Client: A glutamate sits on a target strand right beside an arginine, close to a helix rich in isoleucine. That is our site on a flagellar FlbD family protein from unclassified Candidatus Arthromitus.

Target sequence: MIQLTRTNDVVFYLNSNEIERIELIPETAIILLNGKTYIVKESIDEVIRRIIEFNRKIHYQYKKSVEN

Starting nanobody: QVQLVETGGGLVQAGGSLRLSCAASGRGIVILNMAWFRQAPGTEREFVALIKILGPPEYADSVKGRFVISRDNDKNMAYLQMNSLKSEDTAIYYCGAGNRLPPRYIGGRLVMDYWGQGTQVTVSS

Predicted starting complex, target first:
Amino acid sequence: MIQLTRTNDVVFYLNSNEIERIELIPETAIILLNGKTYIVKESIDEVIRRIIEFNRKIHYQYKKSVEN
Amino acid sequence: QVQLVETGGGLVQAGGSLRLSCAASGRGIVILNMAWFRQAPGTEREFVALIKILGPPEYADSVKGRFVISRDNDKNMAYLQMNSLKSEDTAIYYCGAGNRLPPRYIGGRLVMDYWGQGTQVTVSS
Repeated sequence: MIQLTRTNDVVFYLNSNEIERIELIPETAIILLNGKTYIVKESIDEVIRRIIEFNRKIHYQYKKSVEN
Repeated sequence: QVQLVETGGGLVQAGGSLRLSCAASGRGIVILNMAWFRQAPGTEREFVALIKILGPPEYADSVKGRFVISRDNDKNMAYLQMNSLKSEDTAIYYCGAGNRLPPRYIGGRLVMDYWGQGTQVTVSS
């Protein structure tokens, strides 16, 4: 899950696996596989960073458990 | 509104190396996946390599072990290091990019949202 902030300052959590694509219009728009769209306050770069960081943490923990 | 520009093509001897670069630019640009394709005269455009923000890079069987794709997310750049070049690698190389988190496939073929103009790579014997 990644933490995001809607334009009305409401904080929510999103499973990055549900994301289809990201657009800038001019605010950051996150379009989900089910067609739902969130407009968030975070920049494109920050959204991408949070997706990568979360995926890295899951991959590291999975790798450690398998190697043990 | 998104522009992809390939550089680094040229003439090279068989067994040699080249490094291709792809710069993506544009207002409101969002790039999550970048890929290289190539097309020789009289053939269909074929997939070469894909780099995603998540997961390992992917390669066509014909280039595995010889080509390495990499990217610099801070600069919206992708690179294709081509080693041990063969005459059959001669083609126009195209950069593609997409704003979709999972790569999009239609009929088993990778689809990109944006394309560059291409850069010629010629491998002489």

How does the nanobody meet it?

Consultant: Its CDR3 lies along that strand, at the target's Glu20, Arg21 and Ile22, while CDR1 and CDR2 cover hydrophobic side chains of the strand and helix. Numbering is sequential along each chain, not an antibody scheme. Every structure and binding effect here is computed, not measured.

Client: The first round is Gly98→Ser in CDR3, where the glycine has no steady target contact. What happens?

Consultant: The mutation is predicted to stabilize the complex, so it enters the parent sequence, the best design so far. Serine makes no steady contact either; perhaps it stiffens the loop.

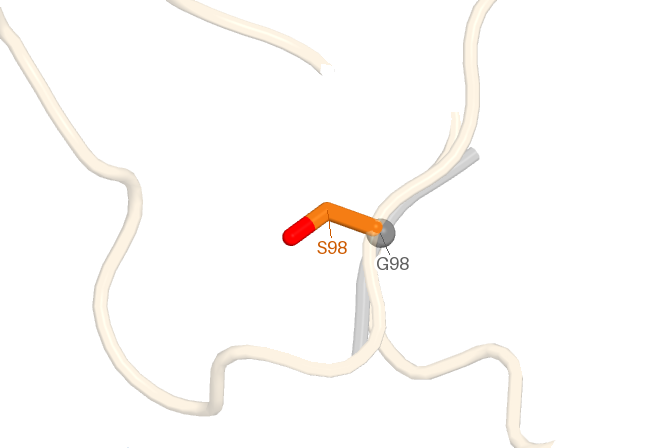
Gly98→Ser, with the old side chain gray and the new one orange; target residues, blue in close-ups, are too distant to appear. In every panel, a dashed line is a polar contact in that particular model; the text counts only contacts that most of the models share.

Client: And Pro102→Arg in CDR3? The proline rests against the target's Glu20.

Consultant: Predicted stability is about the same, and the parent keeps proline. Arginine hydrogen-bonds to the target's Asn17 and the backbone of Ser16 and Ile19, possibly just offsetting the lost contact.

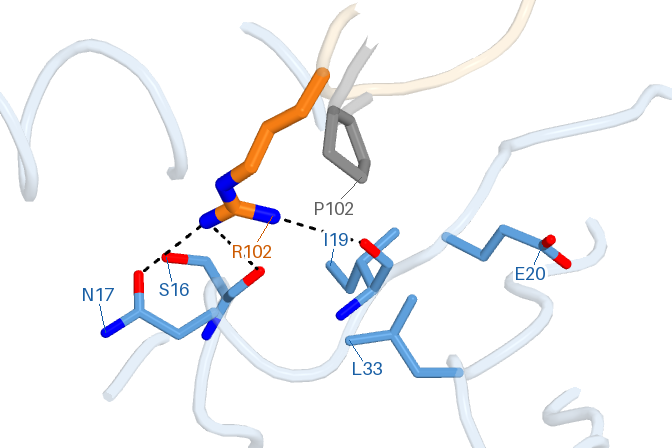
Pro102→Arg beside the target's Ser16, Asn17, Ile19 and Glu20.

Client: What about Leu54→Asn, Arg100→Tyr and Pro102→Phe? Leu54, in CDR2, covers the target's helix at Ile51, Ile52 and Asn55. Arg100 forms a salt bridge with its Glu20, which Pro102 also touches.

Consultant: Together they are predicted to destabilize the complex. Asn54 keeps only the target's Asn55, Tyr100 lies against Glu20 and Arg21 without a salt bridge, and Phe102 meets Asn17. Lost hydrophobic contact and lost charge pairing could both contribute.

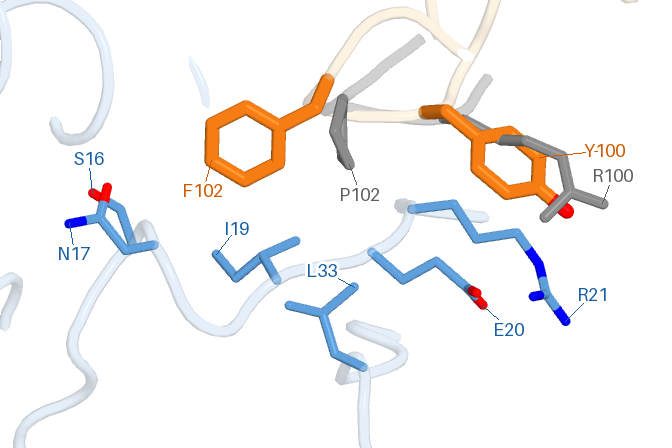
Arg100→Tyr and Pro102→Phe near the target's Asn17, Glu20 and Arg21.

Client: Take Ile53→Val, Leu54→Tyr and Leu101→Tyr. Ile53 grazes the target's helix, Leu54 lies on it, and Leu101 touches the target's Ile19 and Ile51 while pairing backbones with Glu20.

Consultant: This set is predicted to destabilize the complex greatly, leaving no reliable binding arrangement. The tyrosines may be too bulky, but no mutation is isolated.

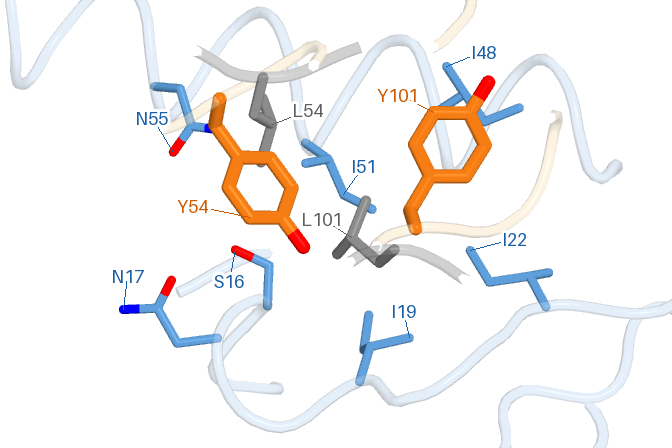
Leu101→Tyr and Leu54→Tyr with the target's Ile19, Ile51 and Asn55.

Client: How does Asn99→Val fare? This CDR3 asparagine hydrogen-bonds to the backbone of the target's Ile22.

Consultant: It is predicted to destabilize the complex. Valine only brushes the target's Glu20 and Arg21, and the nanobody's Leu32 loses Ile22 and Ile48. A new backbone bond from Gly28 to the target's Leu24 apparently cannot replace the lost ones in this setting.

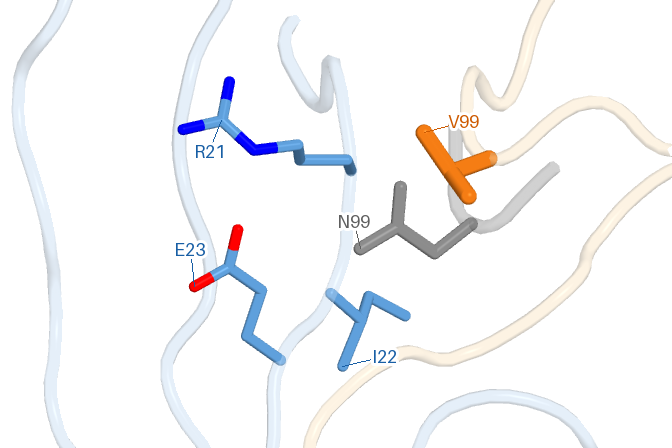
Asn99→Val beside the target's Arg21, Ile22 and Glu23.

Client: Suppose we combine Val30→Ser, Leu54→Phe and Arg100→Asn. Val30, in CDR1, touches the target's Ile22, Glu23 and Ile44; the others hold its helix and Glu20.

Consultant: A large destabilization is predicted, and the nanobody's placement becomes uncertain. Several contact points change at once, so the cause cannot be assigned.

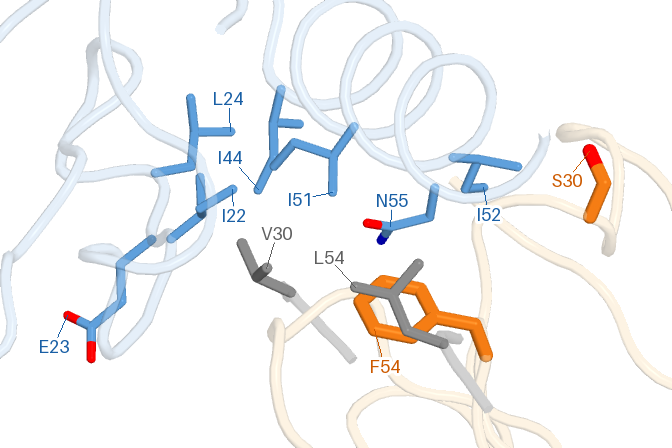
Leu54→Phe and Val30→Ser near the target's Ile22, Ile44, Ile51 and Ile52.

Client: And Gly28→Pro in CDR1, where glycine just skims the target's Leu24?

Consultant: Proline is predicted to destabilize the complex here. It reaches the target's Ile44, and Arg27 gains a salt bridge to Glu23. The nanobody's Ile31 takes over the target's Ile22 from Val30 and Leu32, a rearrangement that seems to cost more than it returns.

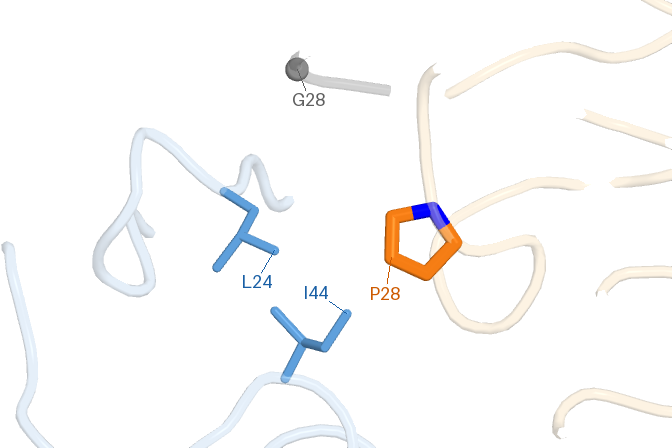
Gly28→Pro near the target's Leu24 and Ile44, with the old binder laid onto the new pose.

Client: What does Leu54→Gln do at the target's Ile51, Ile52 and Asn55?

Consultant: It is predicted to destabilize the complex severely. Glutamine hydrogen-bonds to Asn55 but loses both isoleucines. A polar amide is probably a poor cover for that greasy surface.

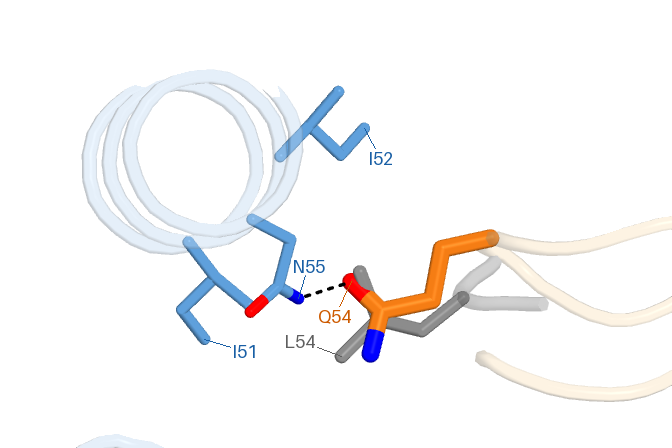
Leu54→Gln facing the target's Ile51, Ile52 and Asn55.

Client: How about Gly28→Tyr, again starting from that faint touch on the target's Leu24?

Consultant: Tyrosine is predicted to stabilize the complex and joins the parent sequence. Its ring lies against the target's Leu24 and Pro26, and Val30 now reaches Leu24 too, which plausibly buries more hydrophobic surface.

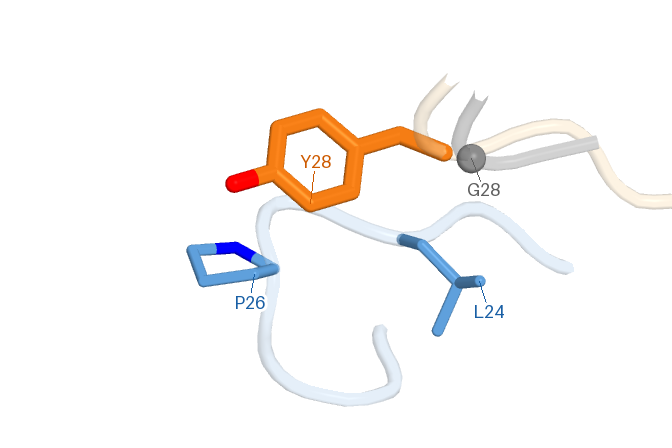
Gly28→Tyr beside the target's Leu24 and Pro26.

Client: Consider Tyr28→Gly, Glu58→Ile and Pro102→Arg. Tyr28 covers the target's Leu24 and Pro26, Glu58 in CDR2 has no steady contact, and Pro102 meets Glu20.

Consultant: The combination is predicted to destabilize the complex. Arg102 bonds to the target's Asn17 and Ile58 finds no partner, while most contact with Leu24 goes. Given the previous round, removing the ring is a likely contributor.

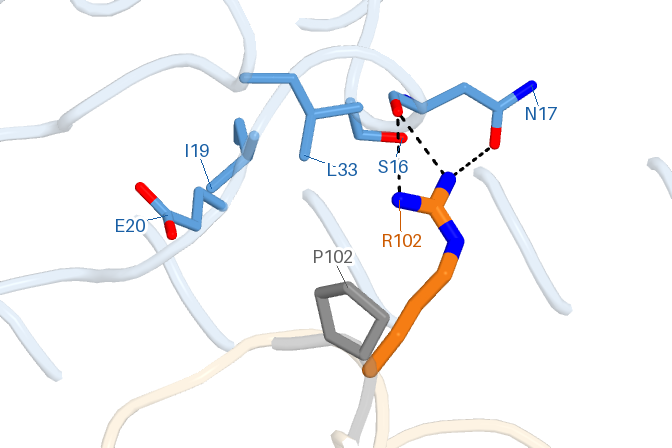
Pro102→Arg near the target's Ser16, Asn17 and Glu20.

Client: What of Tyr28→Gly, Val30→Ile and Ile31→Pro? Tyr28 and Val30 share the target's Leu24, while Ile31 has no steady contact.

Consultant: These are predicted to destabilize the complex sharply, and no dependable pose emerges. Losing the ring while adding proline may reshape CDR1, though the effects cannot be separated.

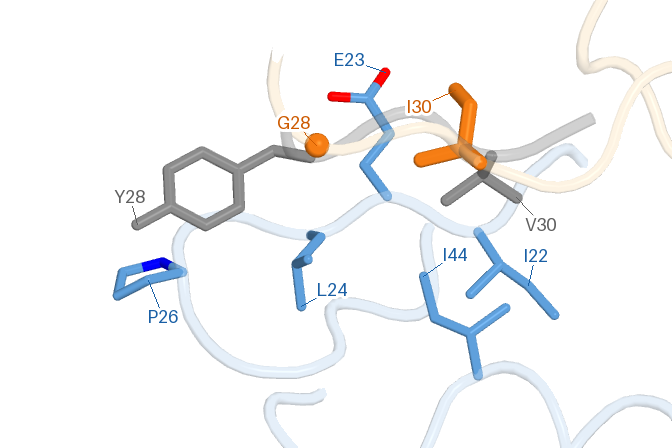
Val30→Ile and Tyr28→Gly with the target's Ile22, Leu24, Pro26 and Ile44.

Client: And Val30→Thr alone? The valine sits among the target's Ile22, Glu23, Leu24 and Ile44.

Consultant: The prediction is a large destabilization, with no trustworthy placement. Threonine has nearly valine's shape, so the likely problem is putting a hydroxyl into a largely hydrophobic patch.

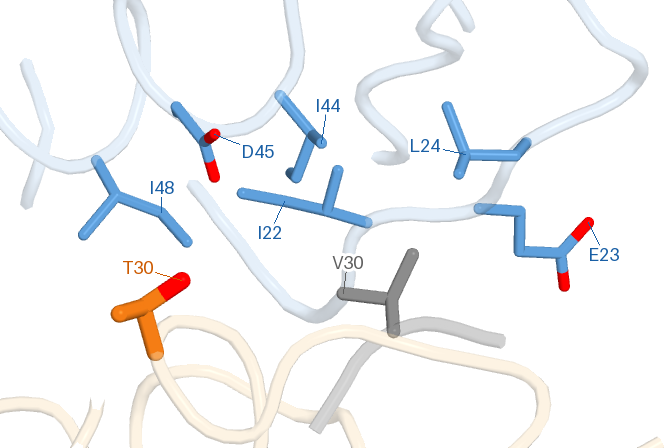
Val30→Thr laid onto the earlier pose, among the target's Ile22, Leu24 and Ile44.

Client: Now Tyr28→Pro, Asn99→Val and Pro102→Arg. The old residues contact the target's Leu24 and Pro26, its Arg21 and Ile22 backbone, and its Glu20, respectively.

Consultant: The trio is predicted to stabilize the complex and becomes the parent sequence. The pose shifts: Pro28 meets the target's Ile44, Val99 meets Arg21, and Arg102 hydrogen-bonds to Asn17 and the Ser16 backbone. The nanobody's Ile31 replaces Val30 on the target's Ile22 and Glu23, and also touches Ile44. None of these new residues helped alone earlier, so they may suit the shifted pose only in combination.

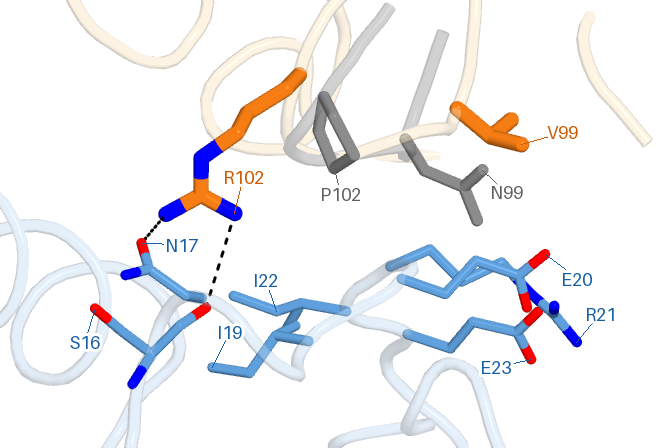
Asn99→Val and Pro102→Arg along the target's Ser16, Asn17, Glu20 and Arg21.

Client: What about Leu54→Phe by itself, with leucine now on the target's Ile51 and Ile52?

Consultant: Phenylalanine is predicted to destabilize the complex heavily. It touches the same isoleucines, and Leu101 even gains the target's Ile22, so contacts do not explain this. Shape may matter as well as hydrophobicity.

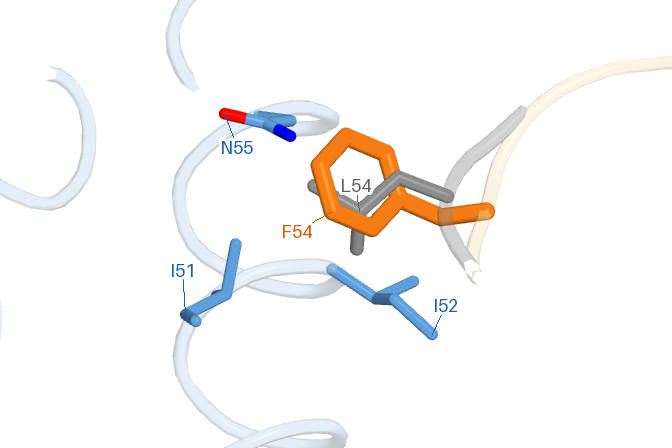
Leu54→Phe with the target's Ile51, Ile52 and Asn55.

Client: And Ile31→Leu, where isoleucine touches the target's Ile22, Glu23 and Ile44?

Consultant: The complex is predicted to be about as stable, so the parent stands. Leucine keeps the target's Ile22 and Ile44, which may be enough, although Glu23 drops away and Val99 loses Arg21.

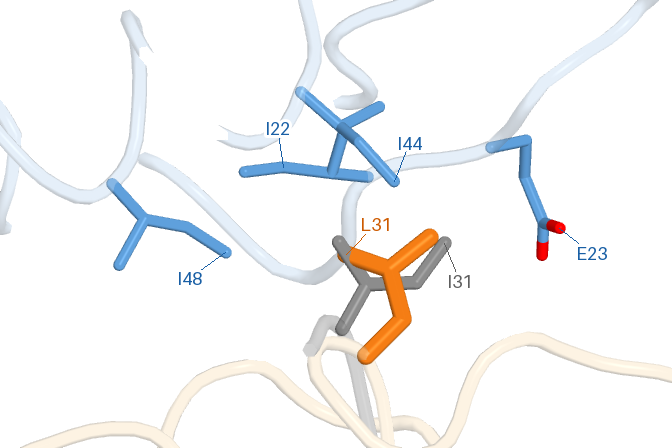
Ile31→Leu among the target's Ile22, Glu23 and Ile44.

Client: How does Arg27→Asn go? This CDR1 arginine forms a salt bridge with the target's Glu23 but lies near its like-charged Arg21.

Consultant: It is predicted to destabilize the complex greatly. Asparagine makes no steady contact and the pose moves, taking Pro28 off the target's Ile44 and Ile31 off Ile22 and Glu23. The salt bridge probably holds the loop in place, outweighing any repulsion.

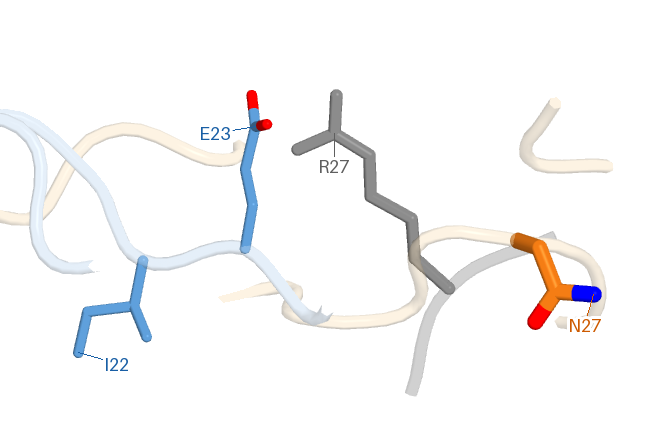
Arg27→Asn near the target's Ile22 and Glu23.

Client: What about Ile31→Leu, Ile53→Leu and Arg100→Asn? Ile31 lies on the target's Ile22, Glu23 and Ile44, Ile53 brushes Ile48, and Arg100 pairs with Glu20.

Consultant: Strong destabilization is predicted. Leu31 keeps the target's Ile22 and Ile44, Leu53 grazes the helix, and Asn100 hardly reaches Glu20. Since Leu31 alone was neutral, the lost salt bridge is the main suspect, though Leu53 is not cleared.

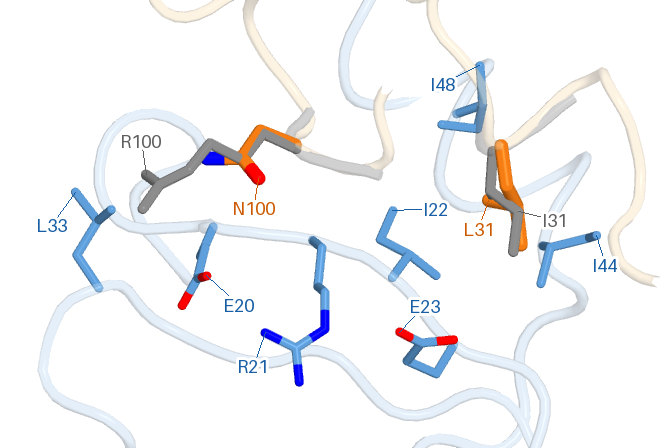
Ile31→Leu and Arg100→Asn with the target's Glu20, Arg21, Ile22 and Ile44.

Client: Which design comes out best overall?

Consultant: The one carrying Gly28→Pro, Gly98→Ser, Asn99→Val and Pro102→Arg. It is predicted to form a far more stable complex than the start, with moderate confidence in the interface.

Final nanobody: QVQLVETGGGLVQAGGSLRLSCAASGRPIVILNMAWFRQAPGTEREFVALIKILGPPEYADSVKGRFVISRDNDKNMAYLQMNSLKSEDTAIYYCGASVRLRPRYIGGRLVMDYWGQGTQVTVSS

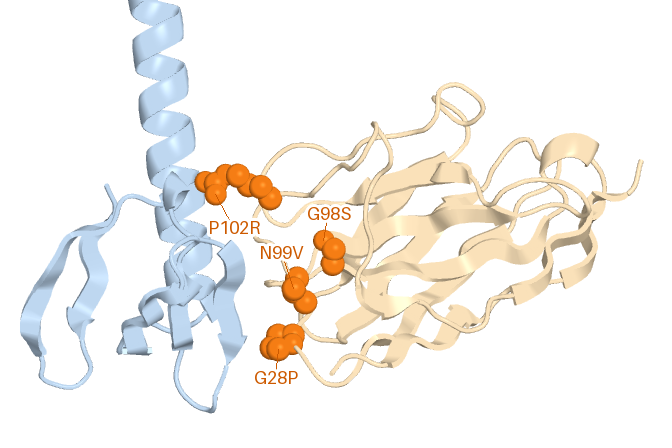
The whole final complex, target pale blue and nanobody pale orange, with side chains that differ from the start as orange spheres.

Client: So what does this target want from a binder?

Consultant: The predictions favor arginines facing its acidic strand residues: Arg27 at the target's Glu23 and, less directly shown, Arg100 at Glu20. They favor aliphatic cover for its isoleucines, with Leu54 on Ile51 and Ile52, Val30 on Ile44, and isoleucine or leucine at nanobody position 31 on Ile22 and Ile44. Leu101 sits on the target's Ile19 and pairs backbones with Glu20. Pro28, Val99 and Arg102 are favored as a set. The predictions argue against polar side chains at nanobody positions 30 and 54, an aromatic ring at 54, and giving up either salt bridge.